The target is the fungal mitochondrial enzyme 5-demethoxyubiquinone hydroxylase.

Target sequence: MVNSWQNMHLERKRHVLVDNIIRVDRAGELAANWIYSGQHAVLGSDVKMGSLIQNMWEQEKKHLSVMDKLQLQYRVRPTALSDVAKGVSFALGVSTALMGNEAAMACTEAVETVIGEHYDDQLKELESVTGDDEIEDLKRIIAEFRDDELEHLDTAVEHHSQRAPAHALLSAVIGKGCEVAIDLCKRV

Starting binder: GIKSEILSIALIFNILVLSVAKERAKNLYKKINDDDDDDDDVDEDDFFSFYRKLKKKDPKDRTPEEKKFVKMMTLFKIVLKASELLMKLLMNL

Computed backbone of the complex, before any changes:
Amino acid sequence: MVNSWQNMHLERKRHVLVDNIIRVDRAGELAANWIYSGQHAVLGSDVKMGSLIQNMWEQEKKHLSVMDKLQLQYRVRPTALSDVAKGVSFALGVSTALMGNEAAMACTEAVETVIGEHYDDQLKELESVTGDDEIEDLKRIIAEFRDDELEHLDTAVEHHSQRAPAHALLSAVIGKGCEVAIDLCKRV
Amino acid sequence: GIKSEILSIALIFNILVLSVAKERAKNLYKKINDDDDDDDDVDEDDFFSFYRKLKKKDPKDRTPEEKKFVKMMTLFKIVLKASELLMKLLMNL
């Protein structure tokens, strides 16, 4: 028999889990927006690449809008790293786009690989929580975002991300940077 | 700690950008100047001298390859400065 104290403890754990997910994921969607903004600043006038980047960027704008609404709904504090994330993400987008089309796509590939895994991990965490309509709504949103990010990953590979100069090293460094950034957002 | 990890990742990324920017600038310089000597290394001073020459030109007078070279050298200079700053920050940890 679950007593009143145990129910309060479970609700507290669920609230902390939801709060952390929204804070981290909003930071990630904000970073994605600034990466694409940086890439667009360099490649936006290219007929093919400009359209490609704009399409992916528009989808990330929709993701961020959803996360902004969730942040307000659940009264989640934004990460302390928001302004740093904007600057770093913009610089990443600009610098990889200046290295060429393939390097810009390699940046997208590396980032979306890490973000896709991150969303998958969150979905696994949420699987243990049952009987909560708000959790089921959040799971649906995260699954949709994951699928969209994996689509961006496929697009990047289709546009020759793997031909980028030093692709293996570039991908490893960007991917590790993303993993560290996610871990920091969980703490700050 | 985490601060040194972040700075090291940024520095490694910057070194990669510098390497790629230098290689692309070298290839563009050779293409622009019709250099057939593939075995000779182009001096970095030649890159910067040519960059300064192109910067004095009216941007409208630059060829597409000259525009790419100017962009690549600009990237190289910015990242080099950022790398010097990151090196100083890392040494203070």

All structures and binding effects described here were computed, and none was measured.

**Candidate 1**

The mutations Ile6Leu/Leu16Phe, both in the binder's first helix, were made in the starting binder. Predicted binding was weaker, so the starting binder remained the current lead. Ile6 had only grazed the target's Val180 and Leu184, and Leu6 settled against Val180. Leu16 had rested on the target's Leu169 and Leu170, whereas Phe16 turned to Met99, Pro165 and Ala166. Losing the two-leucine contact may have cost more than the new one returned, although the mutations were not separated.

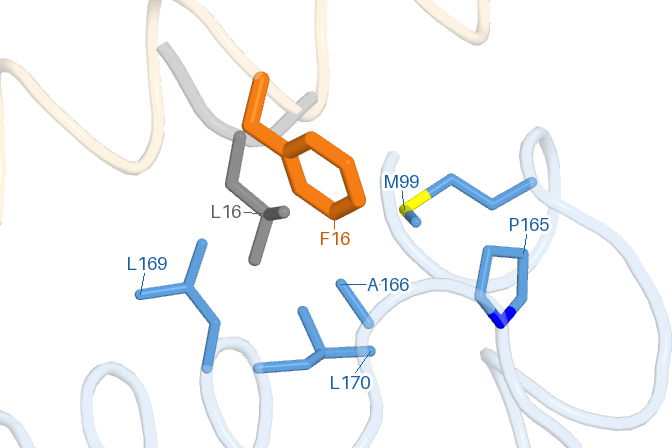
Close-up of Leu16Phe, with the old side chain gray, the new one orange, and target residues Met99, Pro165, Ala166, Leu169 and Leu170 blue. Only one of the repeated predictions is pictured each time, with dashes for its possible hydrogen bonds; the description keeps to bonds found in a majority of the models.

**Candidate 2**

Glu5Leu/Arg24Ile changed two charged residues of helix 1 to hydrophobic ones. Predicted binding was far weaker, and the current lead was unchanged. In that lead, Glu5 lay loosely near the target's Lys176 and Val180, while Arg24 lay against Met99. The model could not place the variant reliably, so its new contacts cannot be read. Leu5 gave up a negative charge close to a positively charged lysine, which may have contributed; the share owed to Ile24 is unknown.

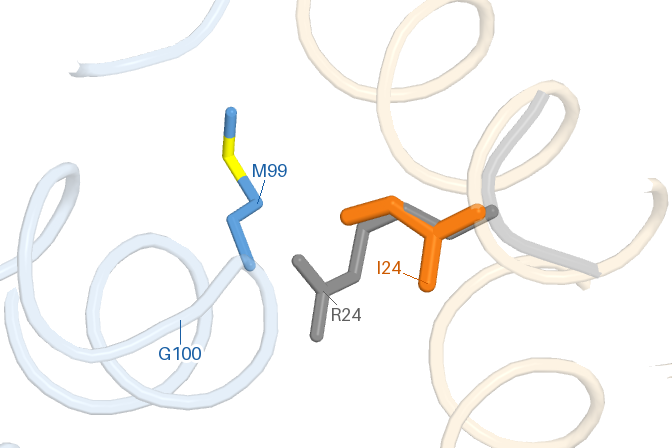
Close-up of Arg24Ile, with the variant laid onto the earlier design's pose, near target residues Met99 and Gly100.

**Candidate 3**

Met72Tyr was a single mutation in the binder's third helix. Predicted binding was stronger, and Tyr72 was carried forward in a new current lead. Met72 had made a hydrophobic contact with the target's Leu98. Tyr72 kept that contact and added a hydrogen bond to the Leu98 backbone. Elsewhere, Ile2 gained contact with Val180, Glu5 with Lys176, and Ile12 with Leu169. Since these changes appeared together, the contacts do not show whether the tyrosine's own interactions or the wider adjustment mattered more.

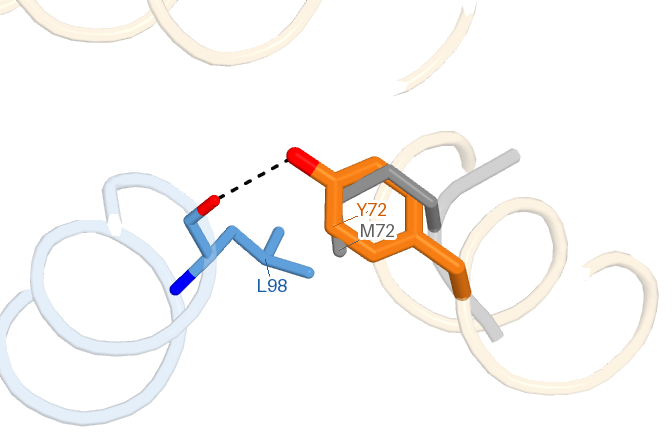
Close-up of Met72Tyr, with the old binder laid onto the new pose, near target residue Leu98.

**Candidate 4**

Ile6Val/Leu16Trp returned to two helix 1 positions, now in the Tyr72 background. Predicted binding was far weaker, and the current lead stayed in place. Ile6 had been in contact with the target's Val180, and Leu16 with Leu169 and Leu170. No trustworthy placement emerged for the variant, leaving the fate of those contacts open. Tryptophan is much bulkier than leucine and may not have fitted the space Leu16 occupied, but Val6 could also have played a part.

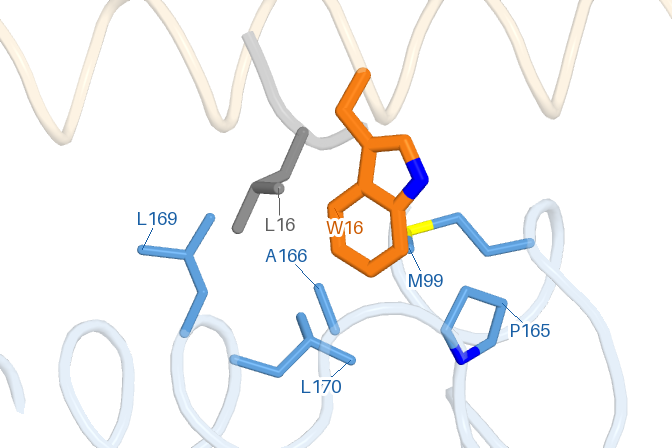
Close-up of Leu16Trp near target residues Met99, Pro165, Ala166, Leu169 and Leu170.

**Candidate 5**

Ile2Trp/Ile12Val/Phe76Trp combined two helix 1 mutations with one in helix 3. Predicted binding was far weaker, and the current lead was kept. Trp2 held on to the target's Leu184 but lost Val180. Val12 lost Leu169 and only brushed Val173, while Trp76 no longer held the Leu98 contact made by Phe76. Glu5 also lost its contact with Lys176, and the hydrogen bond from Tyr72 to the Leu98 backbone disappeared. Arg24 exchanged a hydrogen bond to the Leu98 backbone for one to that of Met99. The bulk of the two tryptophans may have disturbed the fit, though no single mutation can be blamed.

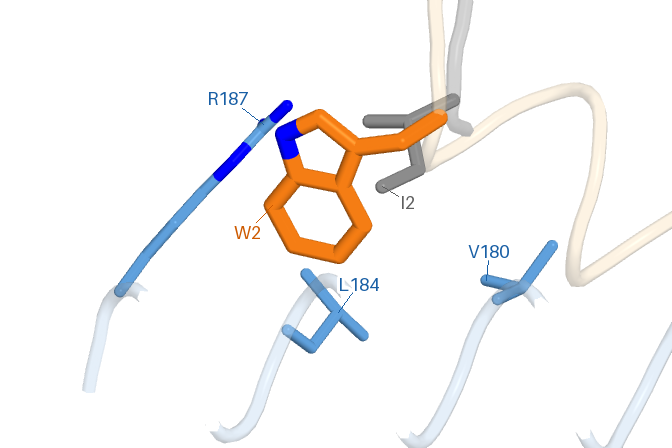
Close-up of Ile2Trp near target residues Val180, Leu184 and Arg187.

**Candidate 6**

Tyr72Leu was tried alone. Predicted binding was about the same, and the current lead retained Tyr72. Leu72 still touched the target's Leu98 but could not make the side-chain hydrogen bond to its backbone. Ile2 lost Val180, Glu5 lost Lys176, and Ile12 lost Leu169, while Arg24 gained a hydrogen bond to the Met99 backbone. The near-tie suggests that hydrophobic contact with Leu98 matters here and that the tyrosine's hydrogen bond is not essential.

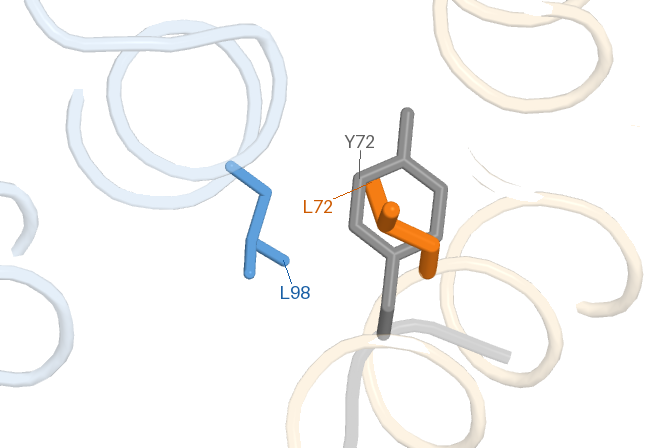
Close-up of Tyr72Leu, with the old binder laid onto the new pose, near target residue Leu98.

**Candidate 7**

Glu5Arg/Phe13Leu/Val79Ala altered two residues in helix 1 and one in helix 3. Predicted binding was far weaker, and the current lead did not change. Glu5 had formed a salt bridge with the target's Lys176 and also touched Val180. Phe13 had filled a pocket lined by Leu92, Ser95, Thr96, Leu170, Val173 and Ile174, and Val79 had met Val94, Ser95 and Leu98. The variant had no dependable pose. Arg5 would bring a positive charge towards Lys176, a likely source of repulsion, but the two smaller hydrophobic side chains may have hurt as well.

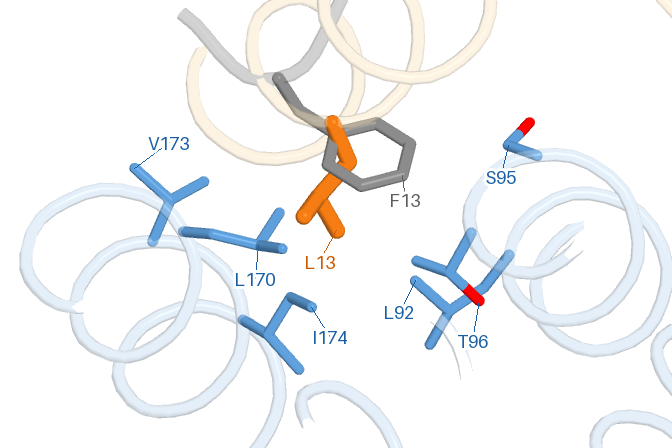
Close-up of Phe13Leu, with the variant laid onto the earlier design's pose, near target residues Leu92, Ser95, Thr96, Leu170, Val173 and Ile174.

**Candidate 8**

Val17Gln/Arg24Ser/Val79Tyr again spanned helices 1 and 3. Predicted binding was far weaker, so the current lead stood. Val17 had touched the target's Ser95 and Met99. Arg24 had contacted Met99 and hydrogen-bonded to the Leu98 backbone, and Val79 had lain against Val94, Ser95 and Leu98. None of the replacements could be placed with confidence. Tyrosine is much larger than valine and may have been hard to accommodate at position 79; the separate effects of Gln17 and Ser24 remain unknown.

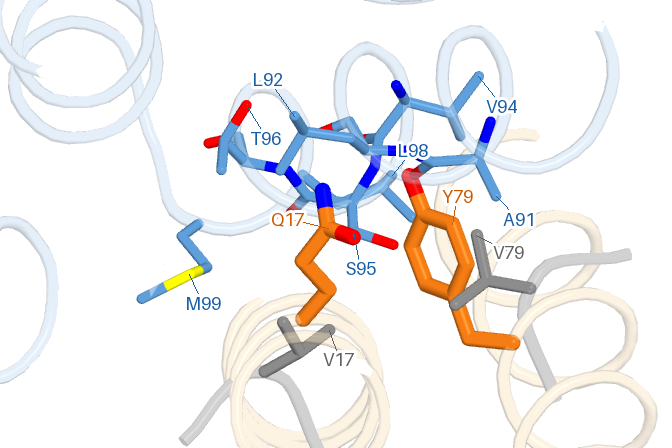
Close-up of Val79Tyr and Val17Gln, with the variant laid onto the earlier design's pose, near target residues Ala91, Leu92, Val94, Ser95, Thr96, Leu98 and Met99.

**Candidate 9**

Ile9Trp/Leu16Ile/Lys71Leu changed two helix 1 residues and one in helix 3. Predicted binding was far weaker, and the current lead was retained. The binder shifted on the target. Trp9 left Lys176 and Gly177 for Leu169, and Ile16 left Leu169 and Leu170 for Met99. Leu71 gave up the hydrogen bond that Lys71 made to Ser45, but reached Ala41, Phe90 and Val94. Arg24 gained Leu98 and Leu75 gained Ala91, while Ile2 lost Val180 and Glu5 lost both its packing and its salt bridge with Lys176. Loss of that charge pairing may have contributed, but the shift prevents a cleaner assignment.

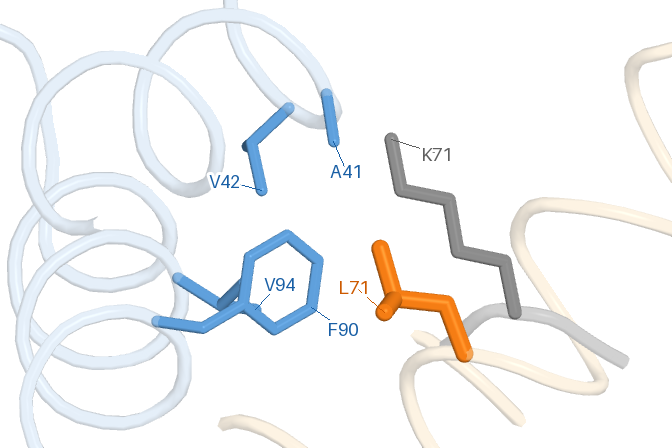
Close-up of Lys71Leu, with the old binder laid onto the new pose, near target residues Ala41, Val42, Phe90 and Val94.

**Candidate 10**

Arg24Asn/Ile78Met paired a helix 1 mutation with one in helix 3. Predicted binding was stronger, and both mutations entered the new current lead. Arg24 had touched the target's Met99 and hydrogen-bonded to the Leu98 backbone. Asn24 made hydrogen bonds to the backbones of both residues. Neither Ile78 nor Met78 showed a steady target contact. The compact, polar asparagine may therefore suit this site, although the contribution of Met78 was not isolated.

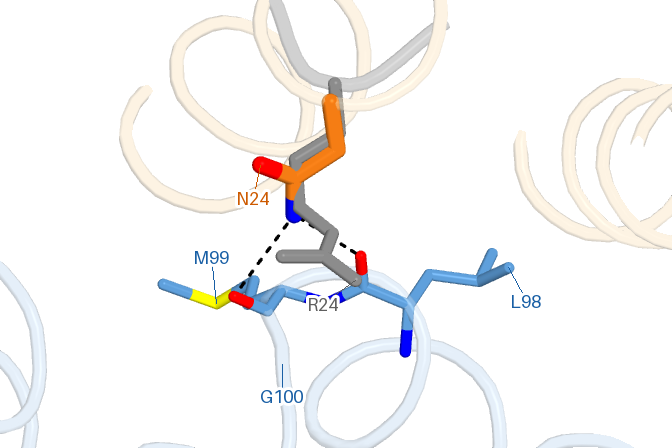
Close-up of Arg24Asn near target residues Leu98, Met99 and Gly100.

**Candidate 11**

Ile6Val/Asn24Lys was built on the lead containing Tyr72, Asn24 and Met78. Predicted binding was far weaker, and that lead was kept. Val6 only skimmed the target's Val180, which Ile6 had contacted more firmly. Lys24 rested against Met99 but lost the hydrogen bonds to the Leu98 and Met99 backbones. Phe76 also lost its contact with Leu98. The missing hydrogen bonds offer a plausible partial explanation, with the smaller Val6 side chain as another possible factor.

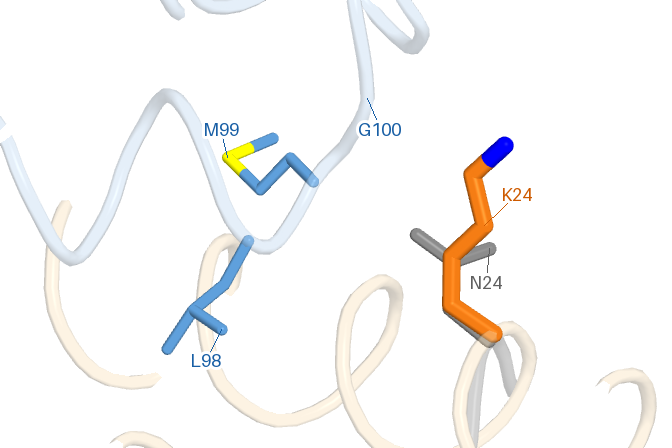
Close-up of Asn24Lys near target residues Leu98, Met99 and Gly100.

**Candidate 12**

Val17Thr/Asn24Arg/Tyr72Met restored the starting residues at positions 24 and 72 and placed a new one at 17. Predicted binding was far weaker, and the current lead stayed as it was. Val17 had touched the target's Ser95, Asn24 had hydrogen-bonded to the Leu98 and Met99 backbones, and Tyr72 had both touched Leu98 and hydrogen-bonded to its backbone. No reliable pose was found. Arg24 and Met72 had both been present in the starting binder, so the contacts do not explain the size of this drop.

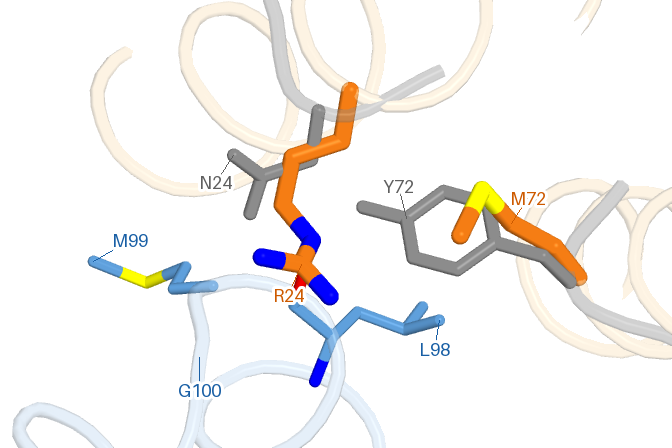
Close-up of Asn24Arg and Tyr72Met near target residues Leu98, Met99 and Gly100.

**Candidate 13**

Ser4Glu/Val17Thr/Ala82Met placed two mutations in helix 1 and one in helix 3. Predicted binding was stronger, and all three were carried into a new current lead. Thr17 kept the target's Ser95 and added Met99. Met82 reached Gly87, Phe90 and Ala91, where Ala82 had made no steady contact, and Met78 gained Phe90. Position 4 had no steady contact before or after, while Glu5 lost its packing against Lys176. The longer, hydrophobic Met82 probably helped by covering more of the nonpolar surface, but the three mutations were not tested apart.

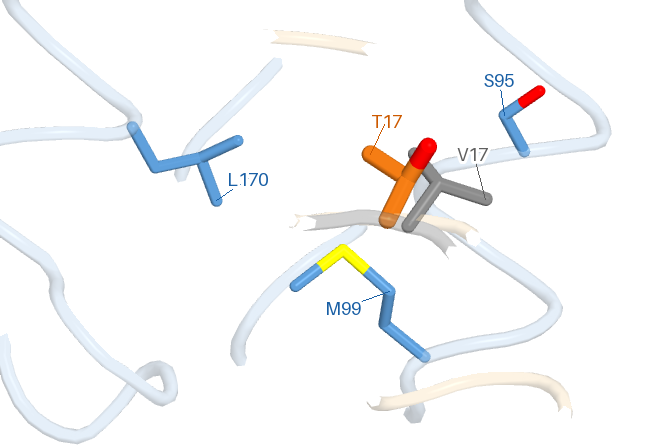
Close-up of Val17Thr near target residues Ser95, Met99 and Leu170.

**Candidate 14**

Ile9Ala/Ala25Leu/Met87Val altered two positions in helix 1 and one in helix 3. Predicted binding was weaker, and the current lead was unchanged. Ala9 lost the target's Lys176 and Gly177 and merely grazed Val173. Positions 25 and 87 had no steady contact in either version. Ala21 gained Leu98, Phe13 lost Thr96, and Tyr72 moved its hydrogen bond from the Leu98 backbone to that of Val42, which it also touched. The small Ala9 side chain probably left part of the surface uncovered, though the other mutations could have contributed.

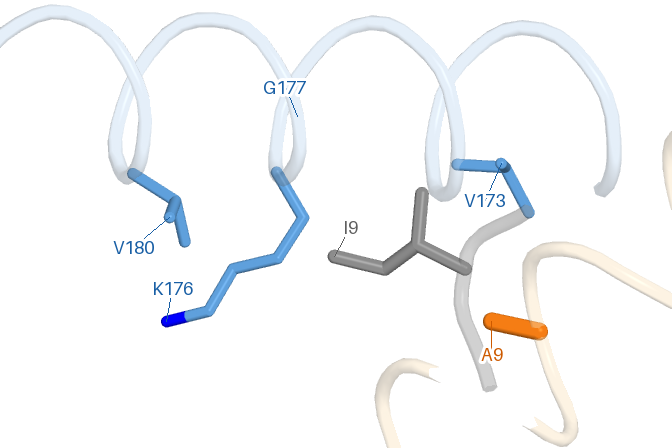
Close-up of Ile9Ala near target residues Val173, Lys176, Gly177 and Val180.

**Candidate 15**

Ile12Thr was a single helix 1 mutation. Predicted binding was about the same, and Ile12 stayed in the current lead. Thr12 preserved contact with the target's Leu169 and Val173, while Thr17 lost Ser95. Threonine still carries a methyl group, which may be enough to maintain the hydrophobic contact at this position.

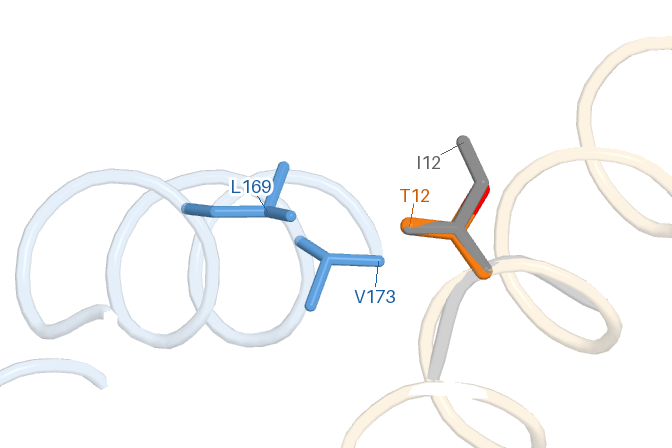
Close-up of Ile12Thr near target residues Leu169 and Val173.

**Final design**

Candidate 13 was the overall best. It carried Ser4Glu, Val17Thr, Arg24Asn, Met72Tyr, Ile78Met and Ala82Met, and its predicted binding was far stronger than that of the starting binder.

Final binder: GIKEEILSIALIFNILTLSVAKENAKNLYKKINDDDDDDDDVDEDDFFSFYRKLKKKDPKDRTPEEKKFVKYMTLFKMVLKMSELLMKLLMNL

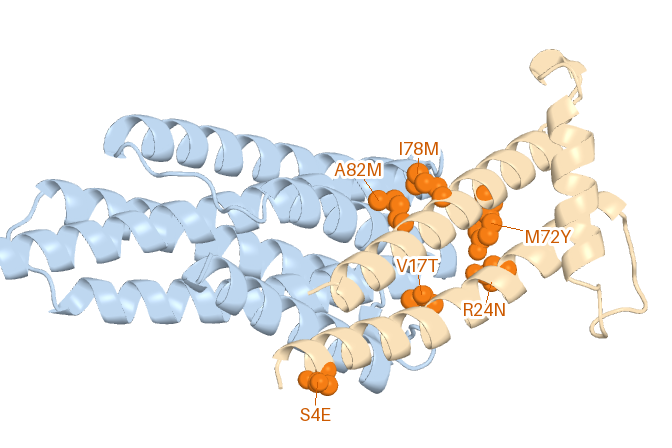
The whole final complex, with the target pale blue, the binder pale orange, and the side chains that differ from the starting binder shown as orange spheres.

**What this target wants from a binder**

The predictions favor a two-helix interface that is largely hydrophobic, with a few well-placed polar contacts. In helix 1, they favor isoleucine at positions 2, 6 and 9, facing the target's Val180, Leu184, Lys176 and Gly177. Phenylalanine at 13 and leucine at 16 cover the neighboring nonpolar surface, including Leu170. Phe, Trp and Ile at position 16 all accompanied weaker predictions, always alongside other mutations. Position 12 appears more tolerant, since threonine alone was nearly neutral.

Polar residues seem useful only in particular places. An acid at position 5 suits Lys176; leucine and arginine there both came with much weaker predictions, within combinations. Asparagine at 24 can hydrogen-bond to the Leu98 and Met99 backbones, and is favored over the tested alternatives, again with the caveat of accompanying mutations. Threonine at 17 appeared in both a stronger and a far weaker combination, so its value depends on context or remains unresolved.

In helix 3, position 72 needs contact with Leu98: tyrosine improved on methionine when tested alone, but leucine nearly matched tyrosine. Phenylalanine at 76 and valine at 79 extend the hydrophobic contact, and methionine at 82 reaches Gly87, Phe90 and Ala91. The predictions advise against a positive charge at position 5 and caution against tryptophan at 2, 9, 16 or 76, against shrinking Ile9, and against either shrinking or greatly enlarging Val79. Most of these warnings come from combined mutations, so single changes would be needed to settle them.